# Designing an antibody Fv against an ANTAR domain-containing protein

The target, an ANTAR domain-containing protein: MITSSSAQASVVPAPRSDADPELDELQARLRAAEERVANLERALLSNRRIGVAVGILMCSRRLTDEQAITALVAESQRRNRKVRELAETLILTGTLDDPPDPGPRGRR

The starting Fv, with heavy (HC) and light (LC) chains each numbered sequentially: VH: QVQLVQSGAEVKKPGSSVKVSCKASGYTDTSTALSWVRQAPGQGLEWIGGINISDGNTNYNAKFQGRVTITVDKSTTTAYMELSSLRSEDTAVYFCARLFEISIGGFEDVWGQGTTVTVSS VL: DIQMTQSPSSLSASVGDRVTITCKASQSVFFLLAWYQQKPGKAPKFLIYAASNLDSGVPDRFSGSGSGTDFTLTISSLQPEDFATYFCQQGFDLPHTFGQGTKLEIK

In silico complex, binder last:
């Protein structure tokens, strides 16, 4: 990091040598930290959507939260599809059943 | 009463493929799913993927996506797992397993005896 | 993917001891956790499903508890036949990931 501070008129940072082990370690730690943050953010978002889907089932089927979770997981296993995918479909369509036939507009 | 019987041990070279079979007997439920799980020597269990027997729908662990194909032959009640582009790290015991009663969640309640796959030059 | 972390990785205990093994999930799996016992050279044996329900034929010295992200397997009075490796598995979302295992050795 070091020598660029003495050249105040120049654009910094110039690339350092690939053989700088302290820089390589810091970059590896930064990449690892960035990956951990991204993973946590994805998990948080997925949990929220699953919670919304559980709430829809609790209301529409008059279930407890455990019964709604069980129904969602049972469909995931029956269809061999991820719970988060079924949760998104449920949020978009309002039902966990197979997509309803495109029928009369009174179907809902 | 349900039994899962797997094909015998395989020795393979890097870059080749292996296809392991799993014959089910005593099945009385057509809505059952099977999964494949592997265990490298001295290591833990790793879920590979699953298949719904009735409609053939599959899902794979992303780690194996593109290298694994799981199929079922309903007429013989036999499932197959094919893993391609083998590497030495694929040396493991490969298990097929039945998913426990779908209505209360799916866990592997019945296991095959395992098939040892060894990948070496 | 939901990561499952077991503690401890290995454990030594005497016959008659109470043993606890923990499993932590990287996000909520609600109550959808199973426990397996595996002896050397054998396939895993199903013990507990849905966090706390014993599979048929499992001795009642085994019990499971927990929900959400934190789960415990307890053996209330360790027997010689309980020497094995124990795995947890979440069954909430695909892929159904396993913990890395806990090796239980009898002193």
């Amino acid at each position: 990091m070091i020598t660029s501070s003495s050249a105040q008129a120049s654009v910094v940072p110039a690339p350092r040598s690939d053989a700088d082990p302290e820089l390589d370690e810091l970059q590896a730690r930064l990449r690892a930290a960035e990956e951990r943050v991204a993973n946590l953010e994805r998990a948080l978002l997925s949990n929220r959507r699953i919670g919304v889907a559980v709430g829809i089932l609790m209301c529409s089927r008059r279930l407890t939260d455990e019964q709604a979770i069980t129904a969602l997981v049972a469909e995931s296993q029956r269809r061999n599809r991820k719970v988060r995918e079924l949760a998104e479909t449920l949020i978009l369509t309002g039902t966990l059943d197979d997509p309803p036939d495109p029928g009369p507009r009174g179907r809902r | 009463q349900v039994q899962l019987v797997q094909s015998g041990a395989e020795v393979k070279k890097p870059g080749s493929s292996v296809k392991v079979s799993c014959k089910a007997s005593g099945y009385t439920d057509t809505s059952t799913a099977l999964s494949w799980v592997r265990q490298a020597p001295g290591q833990g269990l790793e879920w590979i993927g699953g298949i719904n027997i009735s409609d053939g729908n599959t899902n794979y662990n992303a780690k194996f996506q593109g290298r694994v194909t799981i199929t079922v032959d309903k007429s013989t009640t036999t499932a197959y797992m094919e893993l391609s582009s083998l590497r030495s790290e694929d040396t493991a015991v490969y298990f097929c397993a039945r998913l426990f009663e779908i209505s209360i969640g799916g866990f592997e309640d019945v296991w095959g005896q395992g098939t040892t796959v060894t990948v070496s030059s | 993917d939901i990561q499952m972390t077991q503690s401890p990785s290995s454990l030594s205990a005497s016959v008659g001891d109470r043993v606890t093994i923990t499993c932590k999930a990287s996000q909520s799996v609600f109550f959808l956790l199973a426990w397996y016992q595996q002896k050397p050279g054998k396939a895993p044996k199903f013990l507990i499903y849905a966090a706390s329900n014993l599979d048929s034929g499992v001795p009642d010295r085994f019990s499971g508890s927990g929900s959400g992200t934190d789960f415990t397997l307890t053996i209330s009075s360790l027997q010689p036949e309980d020497f094995a490796t124990y795995f947890c598995q979440q069954g909430f979302d695909l892929p159904h990931t396993f913990g890395q295992g806990t090796k239980l050795e009898i002193k």

All structures and binding effects here are computed rather than measured, and could be mistaken.

## Candidate 1

Carrying HC E101Q + HC I104G + LC H96Y, the binder forms a stronger predicted interaction than the starting Fv. In CDR-H3, HC E101 has no stable contact, whereas the glutamine's backbone hydrogen-bonds to target Q77. Neighbouring HC I102 gains packing against target V73.

HC position 104 stays unengaged, and LC Y96 only grazes target Q77, where the histidine packs. CDR-H3 may settle better against the target helix, but no mutation can be credited alone. The candidate becomes the parent sequence.

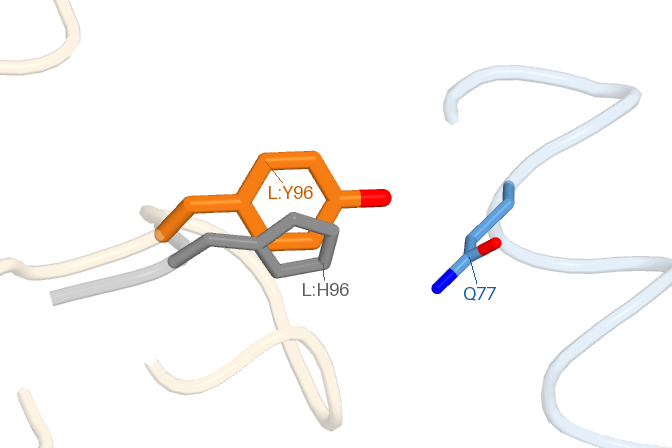
LC H96Y beside target Q77, with the old side chain gray, the new one orange and the target blue. These views use one predicted model apiece and draw its polar contacts as dashes; some don't hold up in repeat predictions, and the text doesn't count them.

## Candidate 2

The binder with HC N52E + HC N59D + LC F31S is expected to bind far less avidly than the parent sequence. Beforehand, HC N52 lies against target R79, HC N59 skims target N80 to K82, and LC F31 meets target E66. The variant has no reliable pose, so the cause is unclear, but adding acids near this basic stretch is evidently no guarantee of improvement. The mutations are dropped.

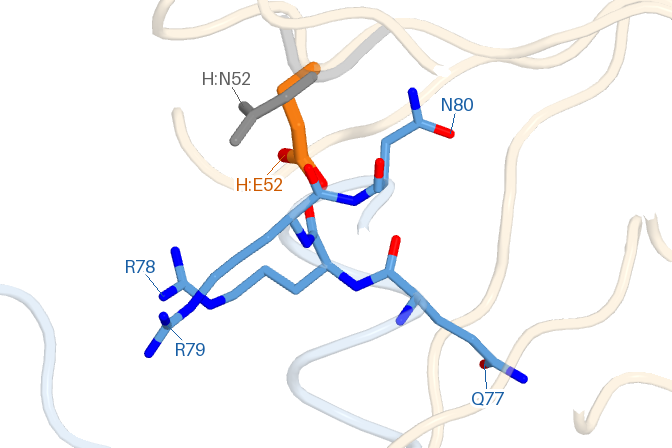
HC N52E overlaid on the parent pose, with target Q77, R78, R79 and N80.

## Candidate 3

All told, the HC N57Y + LC G91L variant is predicted to bind more strongly than the parent sequence. In CDR-H2, HC N57 hydrogen-bonds to the backbone of target R79 and N80. The tyrosine bonds to target N80 through its own backbone and packs against target R81, plausibly because an aromatic ring suits arginine's long, flat-ended side chain.

LC position 91 keeps its backbone hydrogen bond to target Q77, and leucine may stiffen CDR-L3. Both mutations are carried forward.

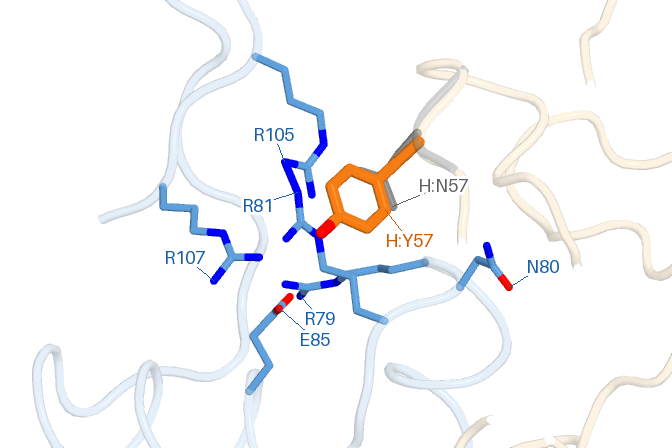
HC N57Y with nearby target residues, including R79, N80 and R81.

## Candidate 4

For HC N52W + HC F100H, the prediction is much worse binding than the parent sequence. HC N52 both packs against target R79 and hydrogen-bonds to its backbone, while HC F100 only brushes target Q77. The variant cannot be placed with confidence. Tryptophan may be too large for the asparagine's site, although the histidine could also contribute. Neither is kept.

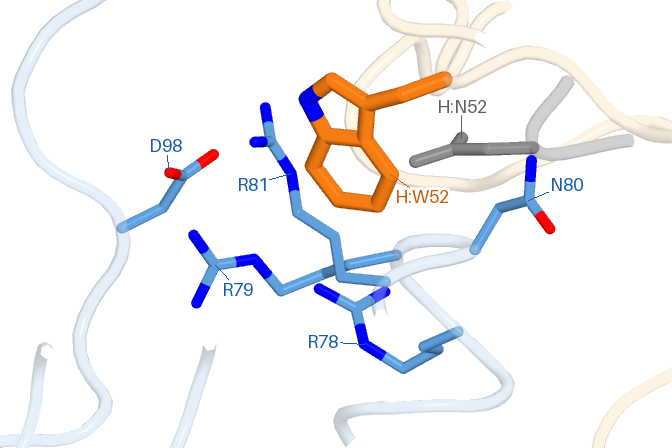
HC N52W with nearby target residues, including R78, R79, N80 and R81.

## Candidate 5

Our model suggests that HC T58Q + HC L99H + LC L91S greatly hinders recognition relative to the parent sequence. HC Q58 turns a marginal contact with target N80 into a backbone hydrogen bond. HC position 99 still grazes target Q77, and LC S91 retains the backbone bond to it.

However, the binder shifts. Despite some new packing, HC G50 loses its bond to target N80 and HC N52 its packing on target R79. The two leucines may support the loops from within. The parent stands.

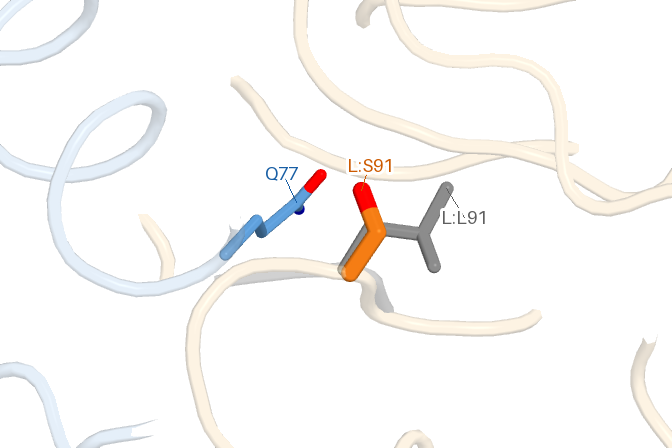
LC L91S beside target Q77.

## Candidate 6

Carrying HC F100V + LC L32F + LC L94S, the binder forms a far weaker predicted interaction than the parent sequence. In the parent, HC F100 skims target Q77, LC L32 rests on target V73, and LC L94 lies across target N80, R81 and K82. Serine probably cannot cover that loop as leucine does, but without a dependable pose the three effects cannot be separated. The set is discarded.

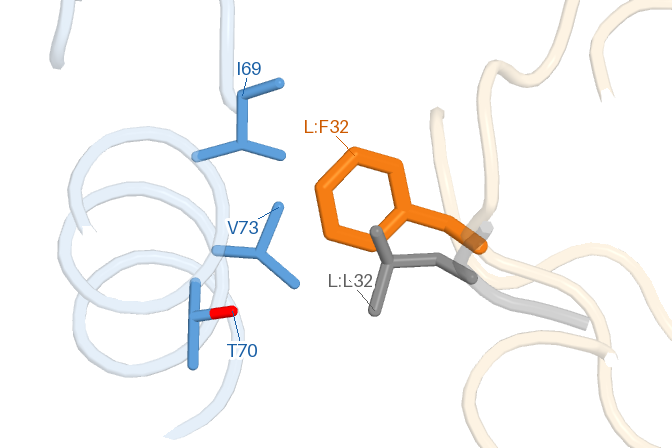
LC L32F overlaid on the parent pose, with target I69, T70 and V73.

## Candidate 7

The binder with HC G105Y + LC L32F is expected to bind more avidly than the parent sequence. HC G105 has no lasting contact, but tyrosine reaches the helix, packing against target T70 and hydrogen-bonding to target E66 and T70. LC F32 extends the leucine's coverage of target V73 to T70.

Elsewhere, HC L99 packs against target Q77, and HC Q101 bonds to target Q77 and the A74 backbone. LC F92 loses target V83, and LC D93 its salt bridge to target R84. The two rings apparently add more than is lost, and both join the parent. LC L32F also appears in candidate 6, showing why a mutation cannot be judged from one combination.

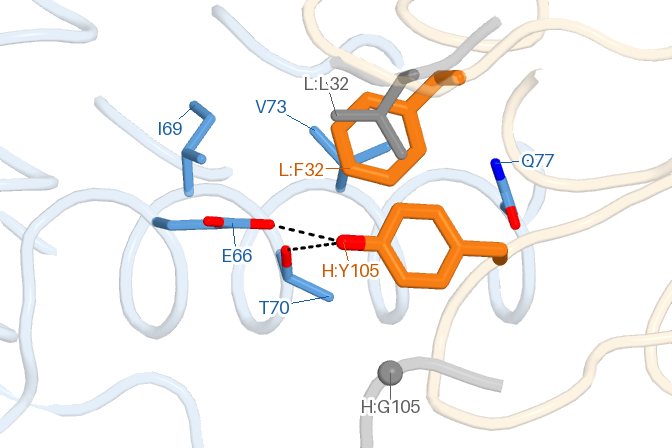
LC L32F and HC G105Y with target E66, I69, T70, V73 and Q77.

## Candidate 8

Overall, the HC D29T + HC G106P + LC F31Y variant is predicted to bind much more weakly than the parent sequence. HC P106 packs against target V73 and Q77 but lacks glycine's backbone hydrogen bond to the latter. Proline has no amide hydrogen and restricts loop shape, either of which could matter. HC position 29 remains unengaged, and LC position 31 still only brushes target E66. The parent is retained.

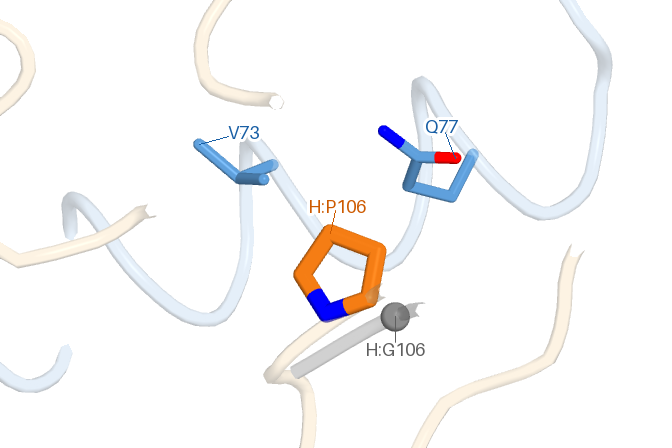
HC G106P with target V73 and Q77.

## Candidate 9

With HC N59Q + LC F92M + LC L94W, the computed result is far worse binding than the parent sequence. HC Q59 loses the asparagine's hydrogen bond to the target N80 backbone. LC position 92 leaves target I69 and V73 for I50, while LC W94 covers the same loop as leucine.

The pose shifts, and HC Q101 and HC G106 lose their bonds to target Q77. The reshaped side chains may displace the binder from this central residue. None is kept.

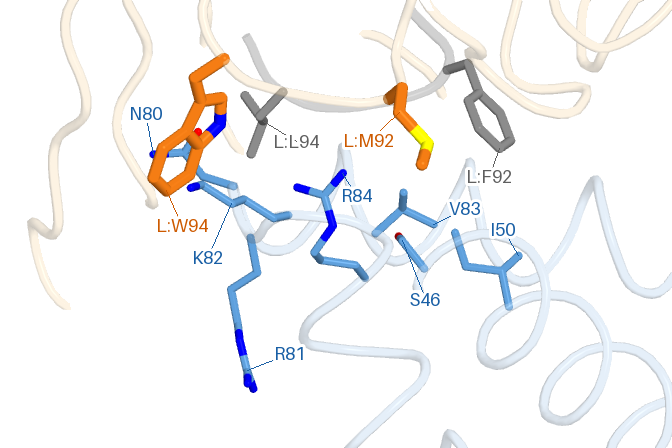
LC L94W and LC F92M with target residues including I50, N80, R81 and K82.

## Candidate 10

Our model suggests that HC Y105T + HC G106N leaves recognition about level with the parent sequence. Neither new residue holds a stable contact, so the tyrosine's bonds to target E66 and T70 and the glycine's bond to target Q77 disappear, as do contacts from HC L99 and HC Q101. The contacts do not explain why this costs so little, and neither replaced residue can be called indispensable. The parent stays.

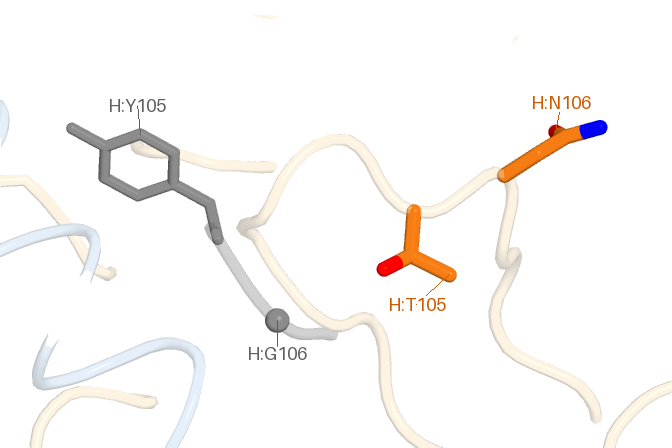
HC Y105T and HC G106N, with the parent overlaid on the new pose and no target residue close enough to draw.

## Candidate 11

Carrying HC D29F + HC G56S + LC F31K, the binder forms a predicted interaction that roughly matches that of the parent sequence. Neither HC position engages the target before or after. LC K31 replaces a glancing contact with target E66 with a salt bridge. Such pairs often gain little at an interface's edge, where water competes for both charges, and that may apply here. The mutations are not adopted.

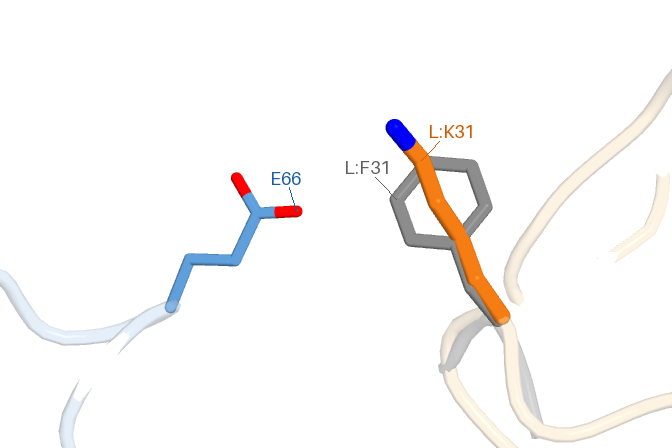
LC F31K beside target E66.

## Candidate 12

The binder with HC G50E + HC G104K is expected to bind much less avidly than the parent sequence. HC E50 packs against target N80 in place of glycine's backbone hydrogen bond, and HC K104 loses faint contacts with target T70, A74 and Q77. The binder adopts a different pose, suggesting that a long, charged side chain fits poorly at one or both sites. Both glycines stay.

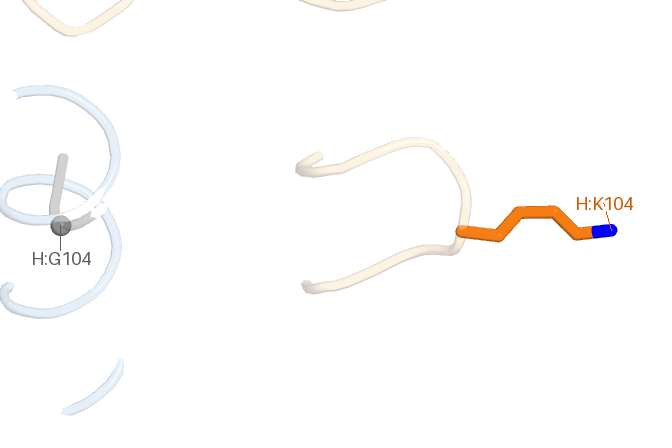
HC G104K, with the parent overlaid on the new pose and no target residue within drawing range.

## Candidate 13

All told, the HC D29F + HC T32H + HC E108F variant is predicted to bind about as strongly as the parent sequence. These positions, two in CDR-H1 and one in CDR-H3, make no persistent target contact in either design, which probably explains their tolerance of changes in size and charge. The parent is unchanged.

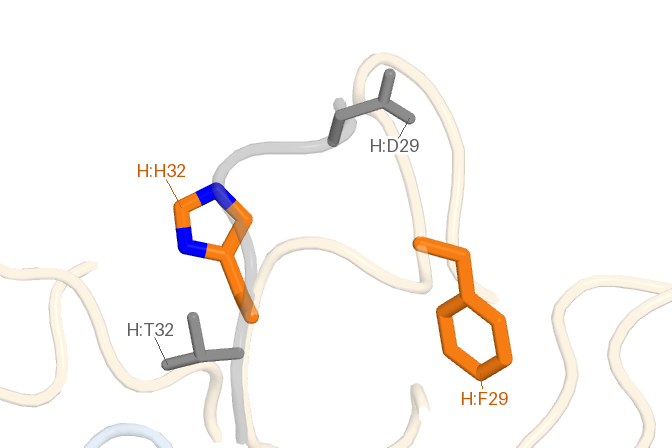
HC T32H and HC D29F, with the parent overlaid on the new pose and no target residue near enough to show.

## Candidate 14

For HC G50T + HC N52Y, the prediction is far worse binding than the parent sequence. HC T50 loses the backbone bond to target N80. HC Y52 gives up target R79, instead bonding to the target Q77 backbone and packing against N80.

The binder shifts, gaining some contacts while CDR-H3 loses others with target A74 and Q77. Extra bulk in CDR-H2 may lever it out of place. Both mutations are dropped.

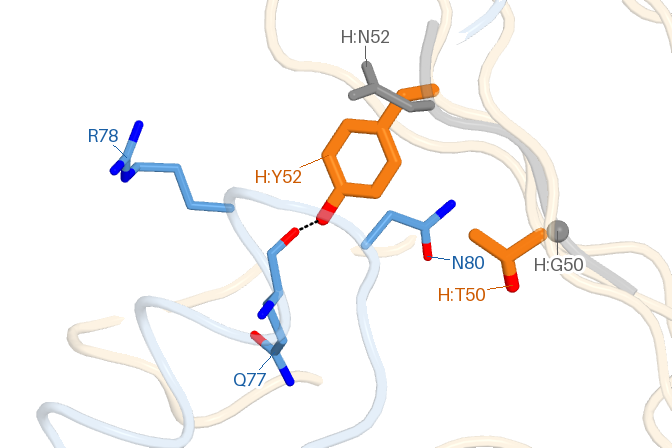
HC N52Y and HC G50T with target Q77, R78 and N80, the parent overlaid on the new pose.

## Candidate 15

Our model suggests that HC G50V + LC L91Y severely hinders recognition compared with the parent sequence. The original residues both hydrogen-bond through their backbones, HC G50 to target N80 and LC L91 to target Q77. Larger side chains may prevent such close approach, although no trustworthy pose is available to check this. The parent stands.

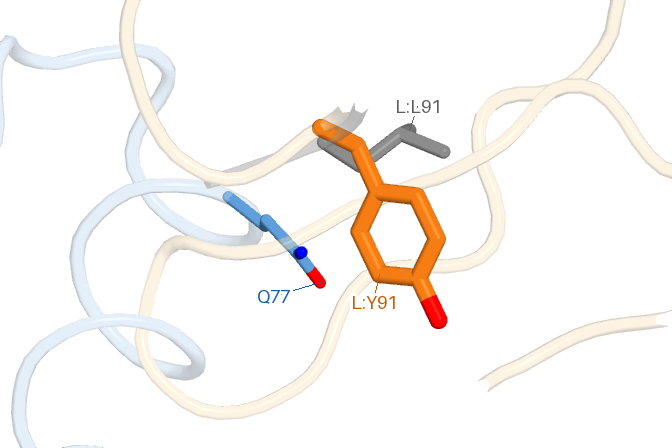
LC L91Y overlaid on the parent pose, with target Q77.

## Candidate 16

Carrying HC A33E + HC G106Q, the binder forms a much weaker predicted interaction than the parent sequence. Both new side chains press against target Q77, which the alanine only grazes and the glycine binds through its backbone. The pose shifts, costing the bonds from HC G50 to target N80 and from HC Q101 to target A74. Crowding around target Q77 is a plausible cause. Neither mutation is kept.

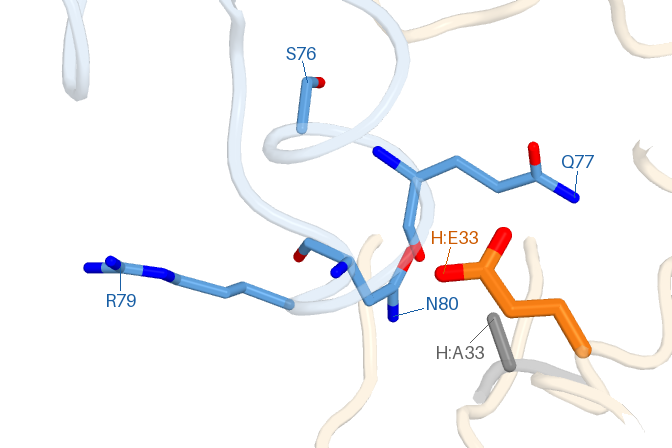
HC A33E with target S76, Q77, R79 and N80.

## Candidate 17

The binder with HC G106R + LC F32S is expected to bind far less avidly than the parent sequence. No reliable pose emerges. Serine is probably too small to replace the LC F32 ring on target T70 and V73, and arginine may crowd the site where HC G106 bonds to target Q77. The pair is discarded.

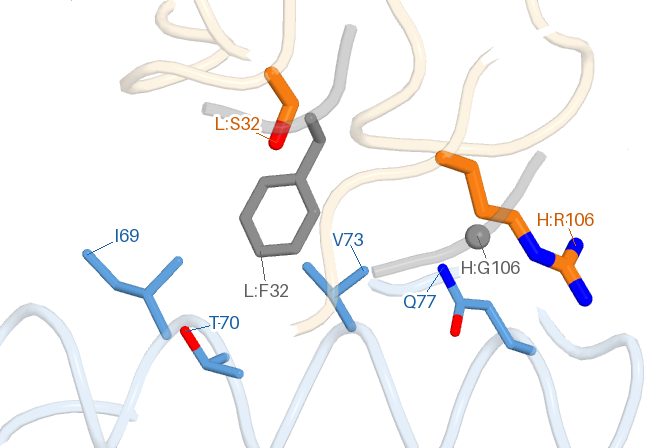
LC F32S and HC G106R with target I69, T70, V73 and Q77.

## The final design

Candidate 7 is the best overall, with far better predicted binding than the start. It carries HC N57Y + HC E101Q + HC I104G + HC G105Y + LC L32F + LC G91L + LC H96Y.

Its sequence: VH: QVQLVQSGAEVKKPGSSVKVSCKASGYTDTSTALSWVRQAPGQGLEWIGGINISDGYTNYNAKFQGRVTITVDKSTTTAYMELSSLRSEDTAVYFCARLFQISGYGFEDVWGQGTTVTVSS VL: DIQMTQSPSSLSASVGDRVTITCKASQSVFFFLAWYQQKPGKAPKFLIYAASNLDSGVPDRFSGSGSGTDFTLTISSLQPEDFATYFCQQLFDLPYTFGQGTKLEIK

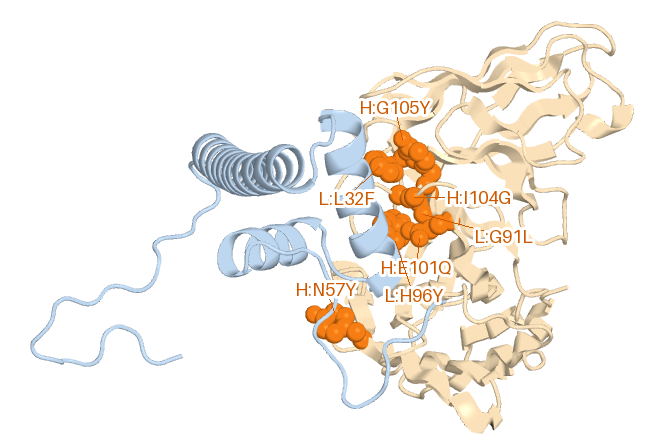
The final complex, with the target pale blue, the binder pale orange and side chains that differ from the start as orange spheres.

## What the target wants from a binder

The predictions favor a close fit around target Q77, with hydrogen bonds from HC Q101 and the backbones of HC G106 and LC L91, and packing from HC L99 and LC Y96. Along the same helix, they favor aromatic rings: LC F30, LC F32, LC F92 and HC Y105 cover target I69, T70 and V73, although the tyrosine appears replaceable.

Target R79 to V83 is best matched by glycine at HC 50, compact amides at HC 52 and 59, tyrosine at HC 57, aspartate at LC 93 and leucine at LC 94. Despite its positive charge, this stretch is held mainly by packing and by hydrogen bonds involving backbone atoms.

Because mutations come in groups, the cautions are inferences. The predictions disfavor larger residues at HC 50 and 52, serine at LC 32, 91 or 94, and proline, glutamine or arginine at HC 106, where asparagine is tolerated in one pairing. Above all, they favor added contacts that preserve the fit at target Q77 and N80 over those that shift the binder.